# Side-chain swaps in an antibody Fv against ribosomal protein L29

The target was 50S ribosomal protein L29 from Desulfosporosinus.

Target sequence: MENLSALNKEDLKKRLQRYLDELEELEEERSFVLKQTGLHLPGHTVKKYEAEIQALKESIERVRGEINLRK

Starting Fv, numbered sequentially along each chain: VH: EVQLVQSGAEVKKPGSSVKVSCKASGGSERLTSISWVRQAPGQGLEWMGGIIVEVGLKNYAQKFQGRVTITADESTSTAYMELSSLRSEDTAVYYCARIVYRYNLIDIWGQGTLVTVSS VL: NFMLTQPHSVSESPGKTVTISCTRSSGNIDVEYVYWYQQRPGSAPTTVIYRDDQRSSGVPDRFSGSIDSSSNSASLTISGLKTEDEADYYCQSTDDNTFYRVFGGGTKLTVL

All structures and outcomes here were predicted by computation, and none was measured.

## Trial 1: Heavy-chain Y101W and light-chain F99L

Heavy-chain Y101, in CDR-H3, lay against target E25, E28, E29 and F32, while light-chain F99, in CDR-L3, also met F32. Swapping them for tryptophan and leucine left the modelled interface about as good as before.

The tryptophan added a hydrogen bond to target E29 and the leucine reached Q36 and L39, but heavy-chain R30 lost its salt bridge to E29. Gains and losses may have cancelled, and the start remained the running best.

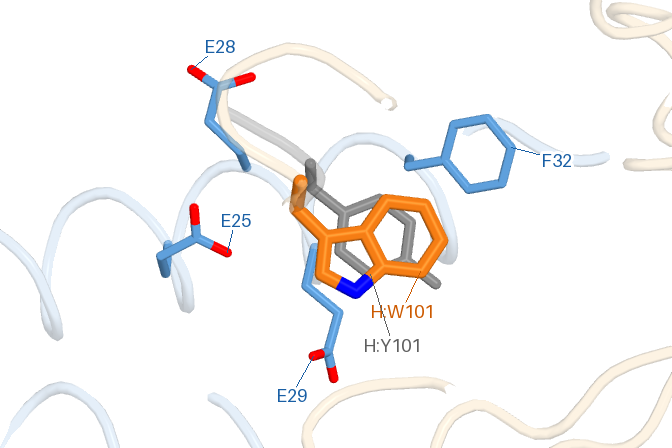
Heavy-chain Y101W, with the old side chain in gray, the new in orange, and target E25, E28, E29 and F32 in blue. Only one of the repeated predictions is pictured each time, with dashes for its possible hydrogen bonds; the text goes by what most predictions agree on, which may be fewer bonds.

## Trial 2: Heavy-chain Y101F

This swap removed the hydroxyl from the same tyrosine, whose backbone hydrogen-bonded to target E25. The modelled interface improved, and the variant became the running best.

Phenylalanine made the same contacts, so they do not explain the gain. Possibly the hydroxyl had been costly to shield from water.

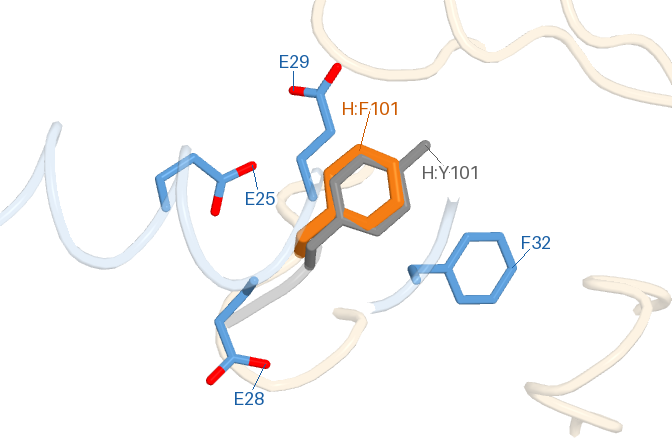
Heavy-chain Y101F beside target E25, E28, E29 and F32.

## Trial 3: Heavy-chain T32R and I52V

Heavy-chain T32, in CDR-H1, only grazed target E25, whereas heavy-chain I52, in CDR-H2, rested on target E29, F32 and V33. The predicted effect was positive, and both swaps were carried forward.

The arginine formed salt bridges with target E29 and E52, while heavy-chain R30 lost its bridge. Valine kept the isoleucine's contacts. Positive charge probably suited this acidic patch, although neither swap was tested alone.

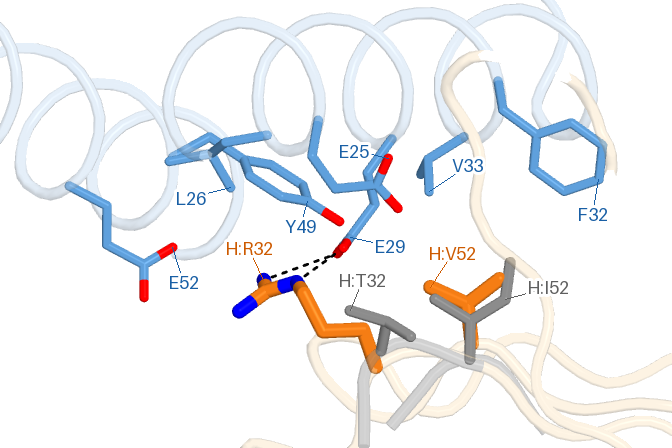
Heavy-chain I52V and T32R with target E25, L26, E29, F32, V33, Y49 and E52.

## Trial 4: Heavy-chain V52N

Asparagine replaced the valine lying against target E29, F32 and V33. Relative to the running best, the modelled interface deteriorated.

The new residue left target F32 and merely brushed E29, V33 and Y49. Heavy-chain R32 also traded its salt bridges for one to target E25. A polar amide seemed a poor match for this largely hydrophobic spot.

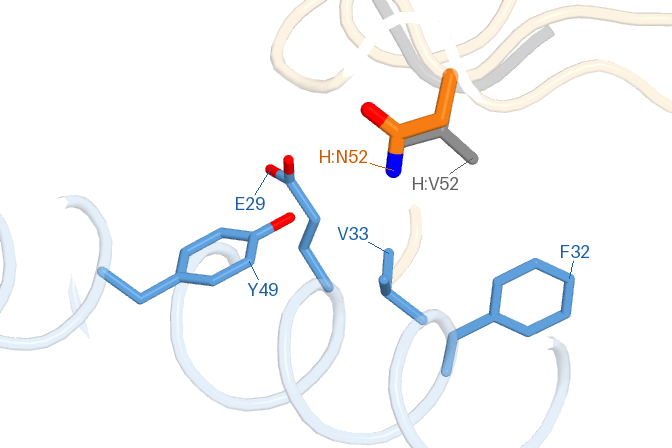
Heavy-chain V52N near target E29, F32, V33 and Y49.

## Trial 5: Heavy-chain L57N and V100Y

Heavy-chain L57, in CDR-H2, leaned on target V33 and Q36, and heavy-chain V100, in CDR-H3, skimmed target E25. Together the swaps had a negative predicted effect.

Asparagine hydrogen-bonded to target Q36 but gave up V33, and tyrosine still hardly reached E25. Lost hydrophobic packing is a plausible cause, though the tyrosine may have contributed.

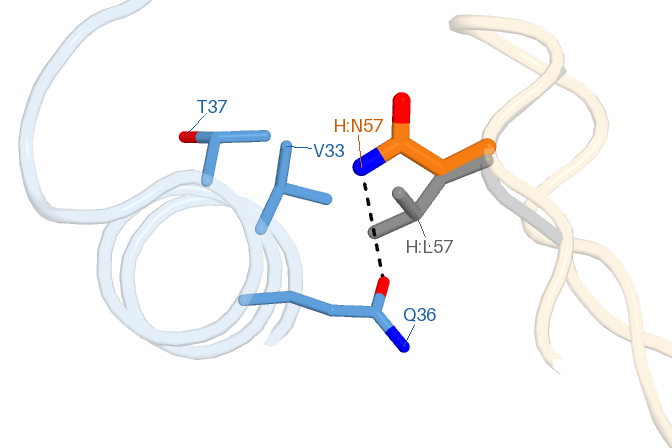
Heavy-chain L57N with target V33, Q36 and T37.

## Trial 6: Heavy-chain F101N

The ring spanning target E25, E28, E29 and F32 gave way to a small amide. The modelled interface deteriorated.

Asparagine added a hydrogen bond to target E25 but lost F32, and heavy-chain R32 moved its salt bridges from target E29 and E52 to E22 and E25. The new bond may not have repaid the cost of burying a polar group.

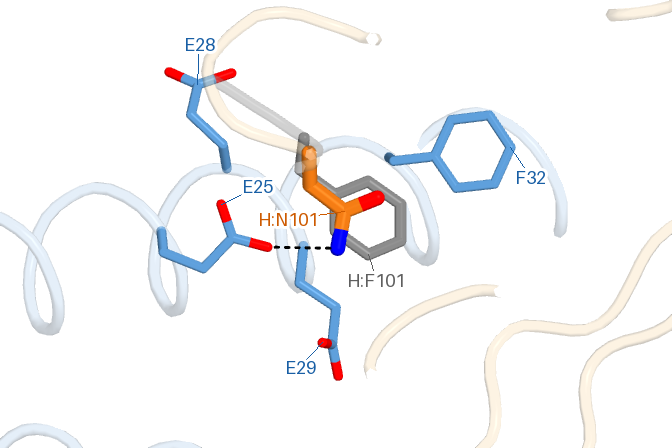
Heavy-chain F101N against target E25, E28, E29 and F32.

## Trial 7: Heavy-chain V100L

Leucine replaced the valine that just reached target E25. The predicted effect was neutral, and the running best stood.

The longer side chain settled against E25. Heavy-chain E74, in the framework, gained a salt bridge to target K48, while heavy-chain E54 approached the like-charged target E29. That repulsion may have offset the gains.

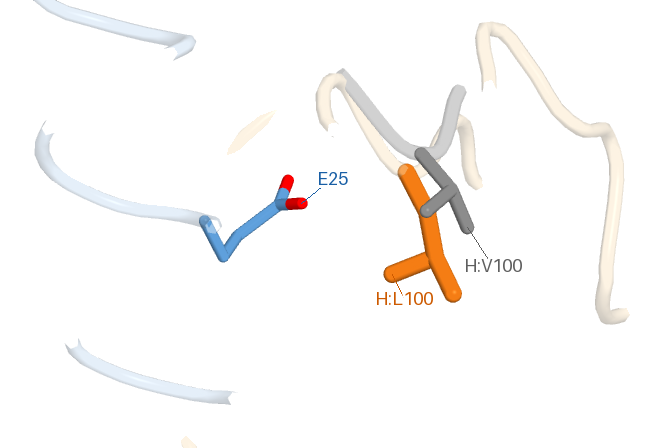
Heavy-chain V100L next to target E25.

## Trial 8: Heavy-chain F101A

This swap cut the side chain covering target E25, E28, E29 and F32 down to a methyl group. The modelled interface held level, and phenylalanine stayed.

Alanine kept the backbone bond to target E25 and packing against E28 and E29. As with asparagine, the F32 contact vanished and heavy-chain R32 changed partners. This suggests that asparagine's polarity mattered more than the missing ring.

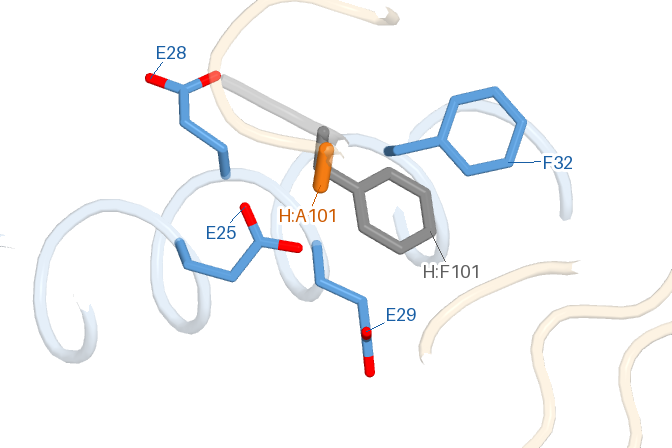
Heavy-chain F101A with target E25, E28, E29 and F32.

## Trial 9: Heavy-chain E54Q and F101V

Heavy-chain E54, in CDR-H2, formed a salt bridge with target K48, touched Y49 and sat near the like-charged E52. Heavy-chain F101 covered target E25, E28, E29 and F32. The predicted effect of the two swaps was strongly negative.

The Fv could not be placed reliably on the target, so there were no contacts to explain the drop or assign it to either swap.

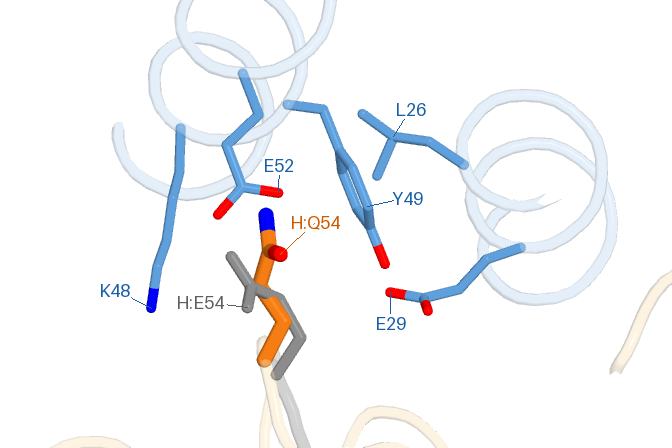
Heavy-chain E54Q with target L26, E29, K48, Y49 and E52.

## Trial 10: Heavy-chain R102H and light-chain F99S

Heavy-chain R102, in CDR-H3, ran along target D21, E24 and E25, forming a salt bridge with E25. Light-chain F99 touched target F32. With both swapped, the modelled interface deteriorated.

Histidine hydrogen-bonded to target E24 but lost D21 and the salt bridge, while serine still met F32. A mostly neutral histidine probably served this acidic stretch less well, though the serine may share the blame.

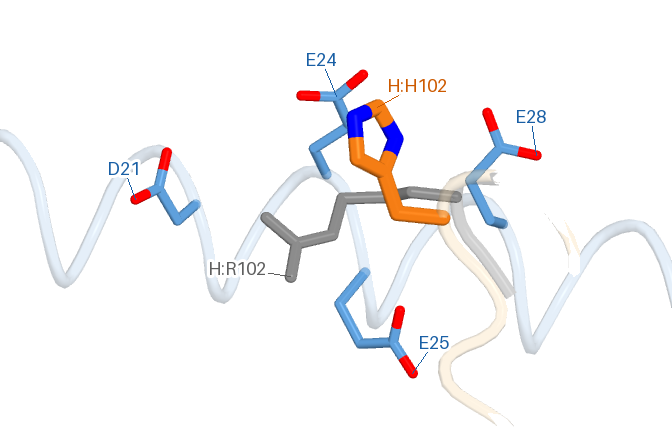
Heavy-chain R102H beside target D21, E24, E25 and E28.

## Trial 11: Heavy-chain V100L and light-chain N97S

Heavy-chain V100 had marginal contact with target E25, as did light-chain N97, in CDR-L3, with target Q36. The pair made little predicted difference and was not kept.

Leucine again lay against target E25, and serine made a backbone hydrogen bond with Q36. These contacts apparently added little.

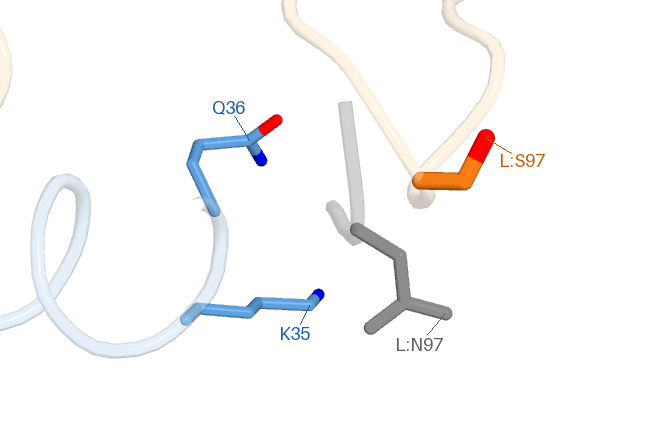
Light-chain N97S near target K35 and Q36.

## Trial 12: Light-chain D96Y

Tyrosine replaced a CDR-L3 aspartate that grazed target K35. The modelled interface neither improved nor deteriorated.

The tyrosine found no lasting partner on the target, suggesting that this position lay at the fringe of the site.

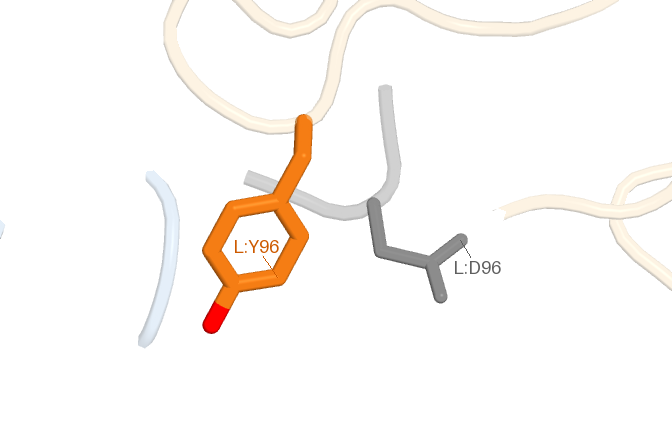
Light-chain D96Y, with the old binder laid onto the new pose and no target residue close enough to draw.

## Trial 13: Light-chain D96N and N97S

These neighbours lightly touched target K35 and Q36, respectively. Their swaps had a neutral predicted effect, leaving the running best in place.

The new asparagine made no consistent contact, and serine only brushed target Q36. Both were probably too loosely engaged to matter.

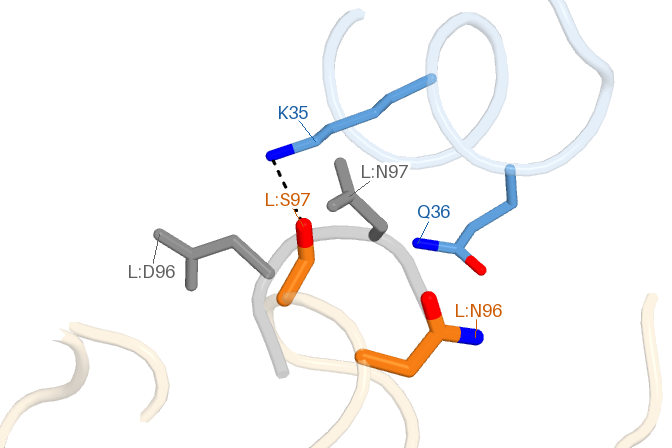
Light-chain N97S and D96N with target K35 and Q36.

## Trial 14: Heavy-chain I99R

Arginine replaced a CDR-H3 isoleucine that scarcely reached target E25. The modelled interface fared about the same.

The arginine lay against target F32 without forming a salt bridge, and heavy-chain R32 lost its bridge to target E52. Extra positive charge seemed of little use without an acidic partner.

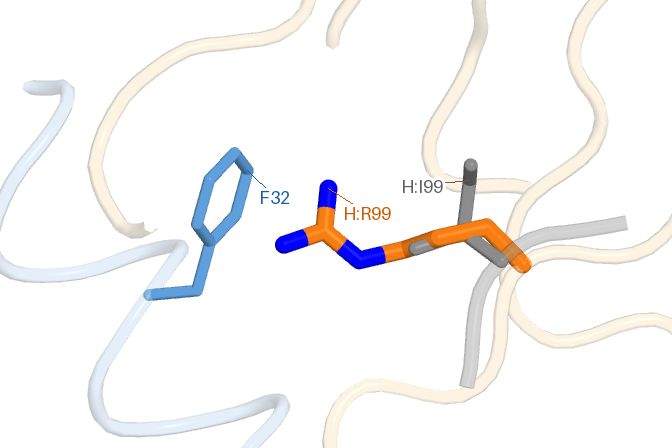
Heavy-chain I99R beside target F32.

## Trial 15: Light-chain N97S

The asparagine skimming target Q36 was now swapped alone. No clear predicted effect followed, and the running best was retained.

Serine had no persistent target contact, suggesting that its backbone bond in trial 11 was incidental.

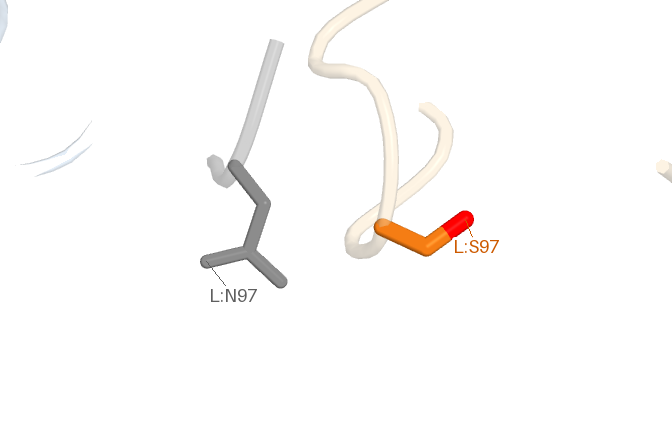
Light-chain N97S, with the old binder laid onto the new pose and no target residue near enough to show.

## Trial 16: Heavy-chain V55Q and R102H

Heavy-chain V55, in CDR-H2, nestled against target V33, T45 and Y49, while heavy-chain R102 lined target D21, E24 and E25. The predicted effect was negative.

Glutamine hydrogen-bonded to target Y49 but left T45, and histidine again lacked the E25 salt bridge. Two setbacks involving R102H point toward the lost charge, although that swap was never isolated.

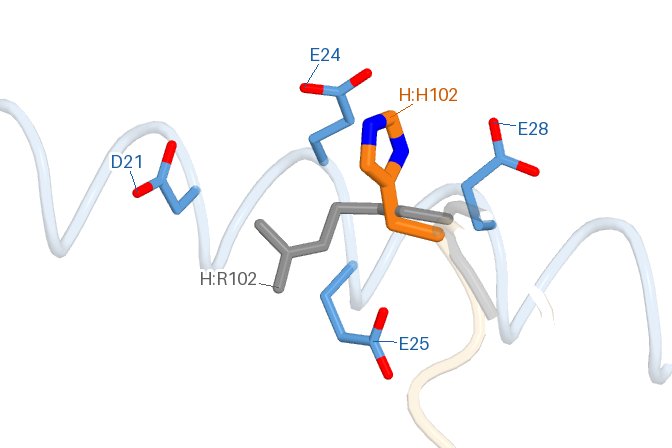
Heavy-chain R102H with target D21, E24, E25 and E28.

## Trial 17: Heavy-chain R32N and E54R

Heavy-chain R32 bridged to target E29 and E52. Heavy-chain E54 paired with target K48 and touched Y49, close to the acidic E52. The modelled interface improved, and both swaps entered the running best.

Heavy-chain R54 took over the bridges to target E29 and E52 and also lay against L26, K48 and Y49. Heavy-chain N32 hydrogen-bonded to target E25. The charge reversal probably turned repulsion into attraction, but the credit belongs to the pair.

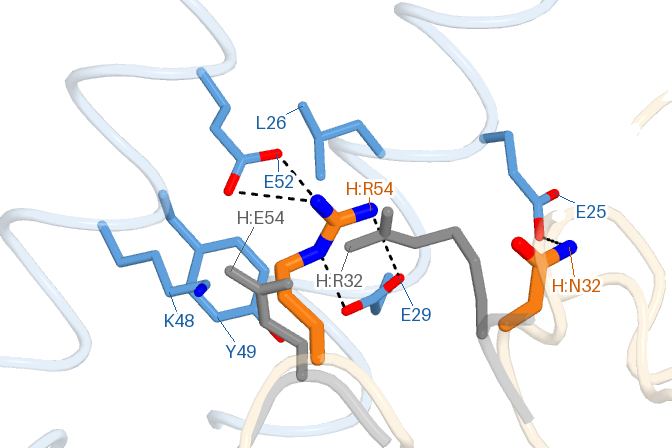
Heavy-chain E54R and R32N among target E25, L26, E29, K48, Y49 and E52.

## What this target wants from a binder

The best design overall came from trial 17 and differed from the start by heavy-chain T32N, I52V, E54R and Y101F. Its modelled interface was greatly improved over the start and was predicted with moderate confidence.

Final sequences: VH: EVQLVQSGAEVKKPGSSVKVSCKASGGSERLNSISWVRQAPGQGLEWMGGIVVRVGLKNYAQKFQGRVTITADESTSTAYMELSSLRSEDTAVYYCARIVFRYNLIDIWGQGTLVTVSS VL: NFMLTQPHSVSESPGKTVTISCTRSSGNIDVEYVYWYQQRPGSAPTTVIYRDDQRSSGVPDRFSGSIDSSSNSASLTISGLKTEDEADYYCQSTDDNTFYRVFGGGTKLTVL

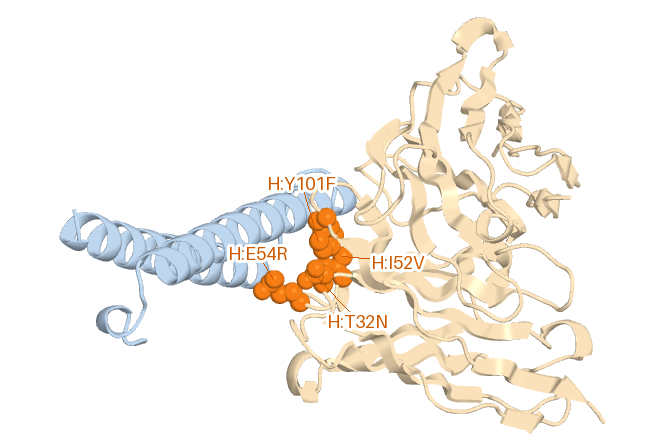
The final complex, with the target in pale blue, the binder in pale orange and side chains that differ from the start as orange spheres.

On this helical, acidic face, the predictions favor positive charges that reach a partner: heavy-chain R54 for target E29 and E52, and heavy-chain R102 for target E25. In the final model, heavy-chain N32 also met target E25, and heavy-chain E74 paired with target K48.

Around target F32, V33 and Y49, they favor nonpolar side chains, most clearly at heavy-chain V52 and probably at V55 and L57. At heavy-chain position 101, whose backbone bonded to target E25, phenylalanine was preferred to tyrosine, though alanine did about as well as phenylalanine. Light-chain F99 added packing against target F32, while light-chain positions 96 and 97 were indifferent to the swaps tried.

The predictions argue against asparagine at heavy-chain positions 52 and 101, and strongly against combining heavy-chain E54Q with F101V. More tentatively, they disfavor removing the charge of heavy-chain R102 or trading hydrophobic packing for a hydrogen bond.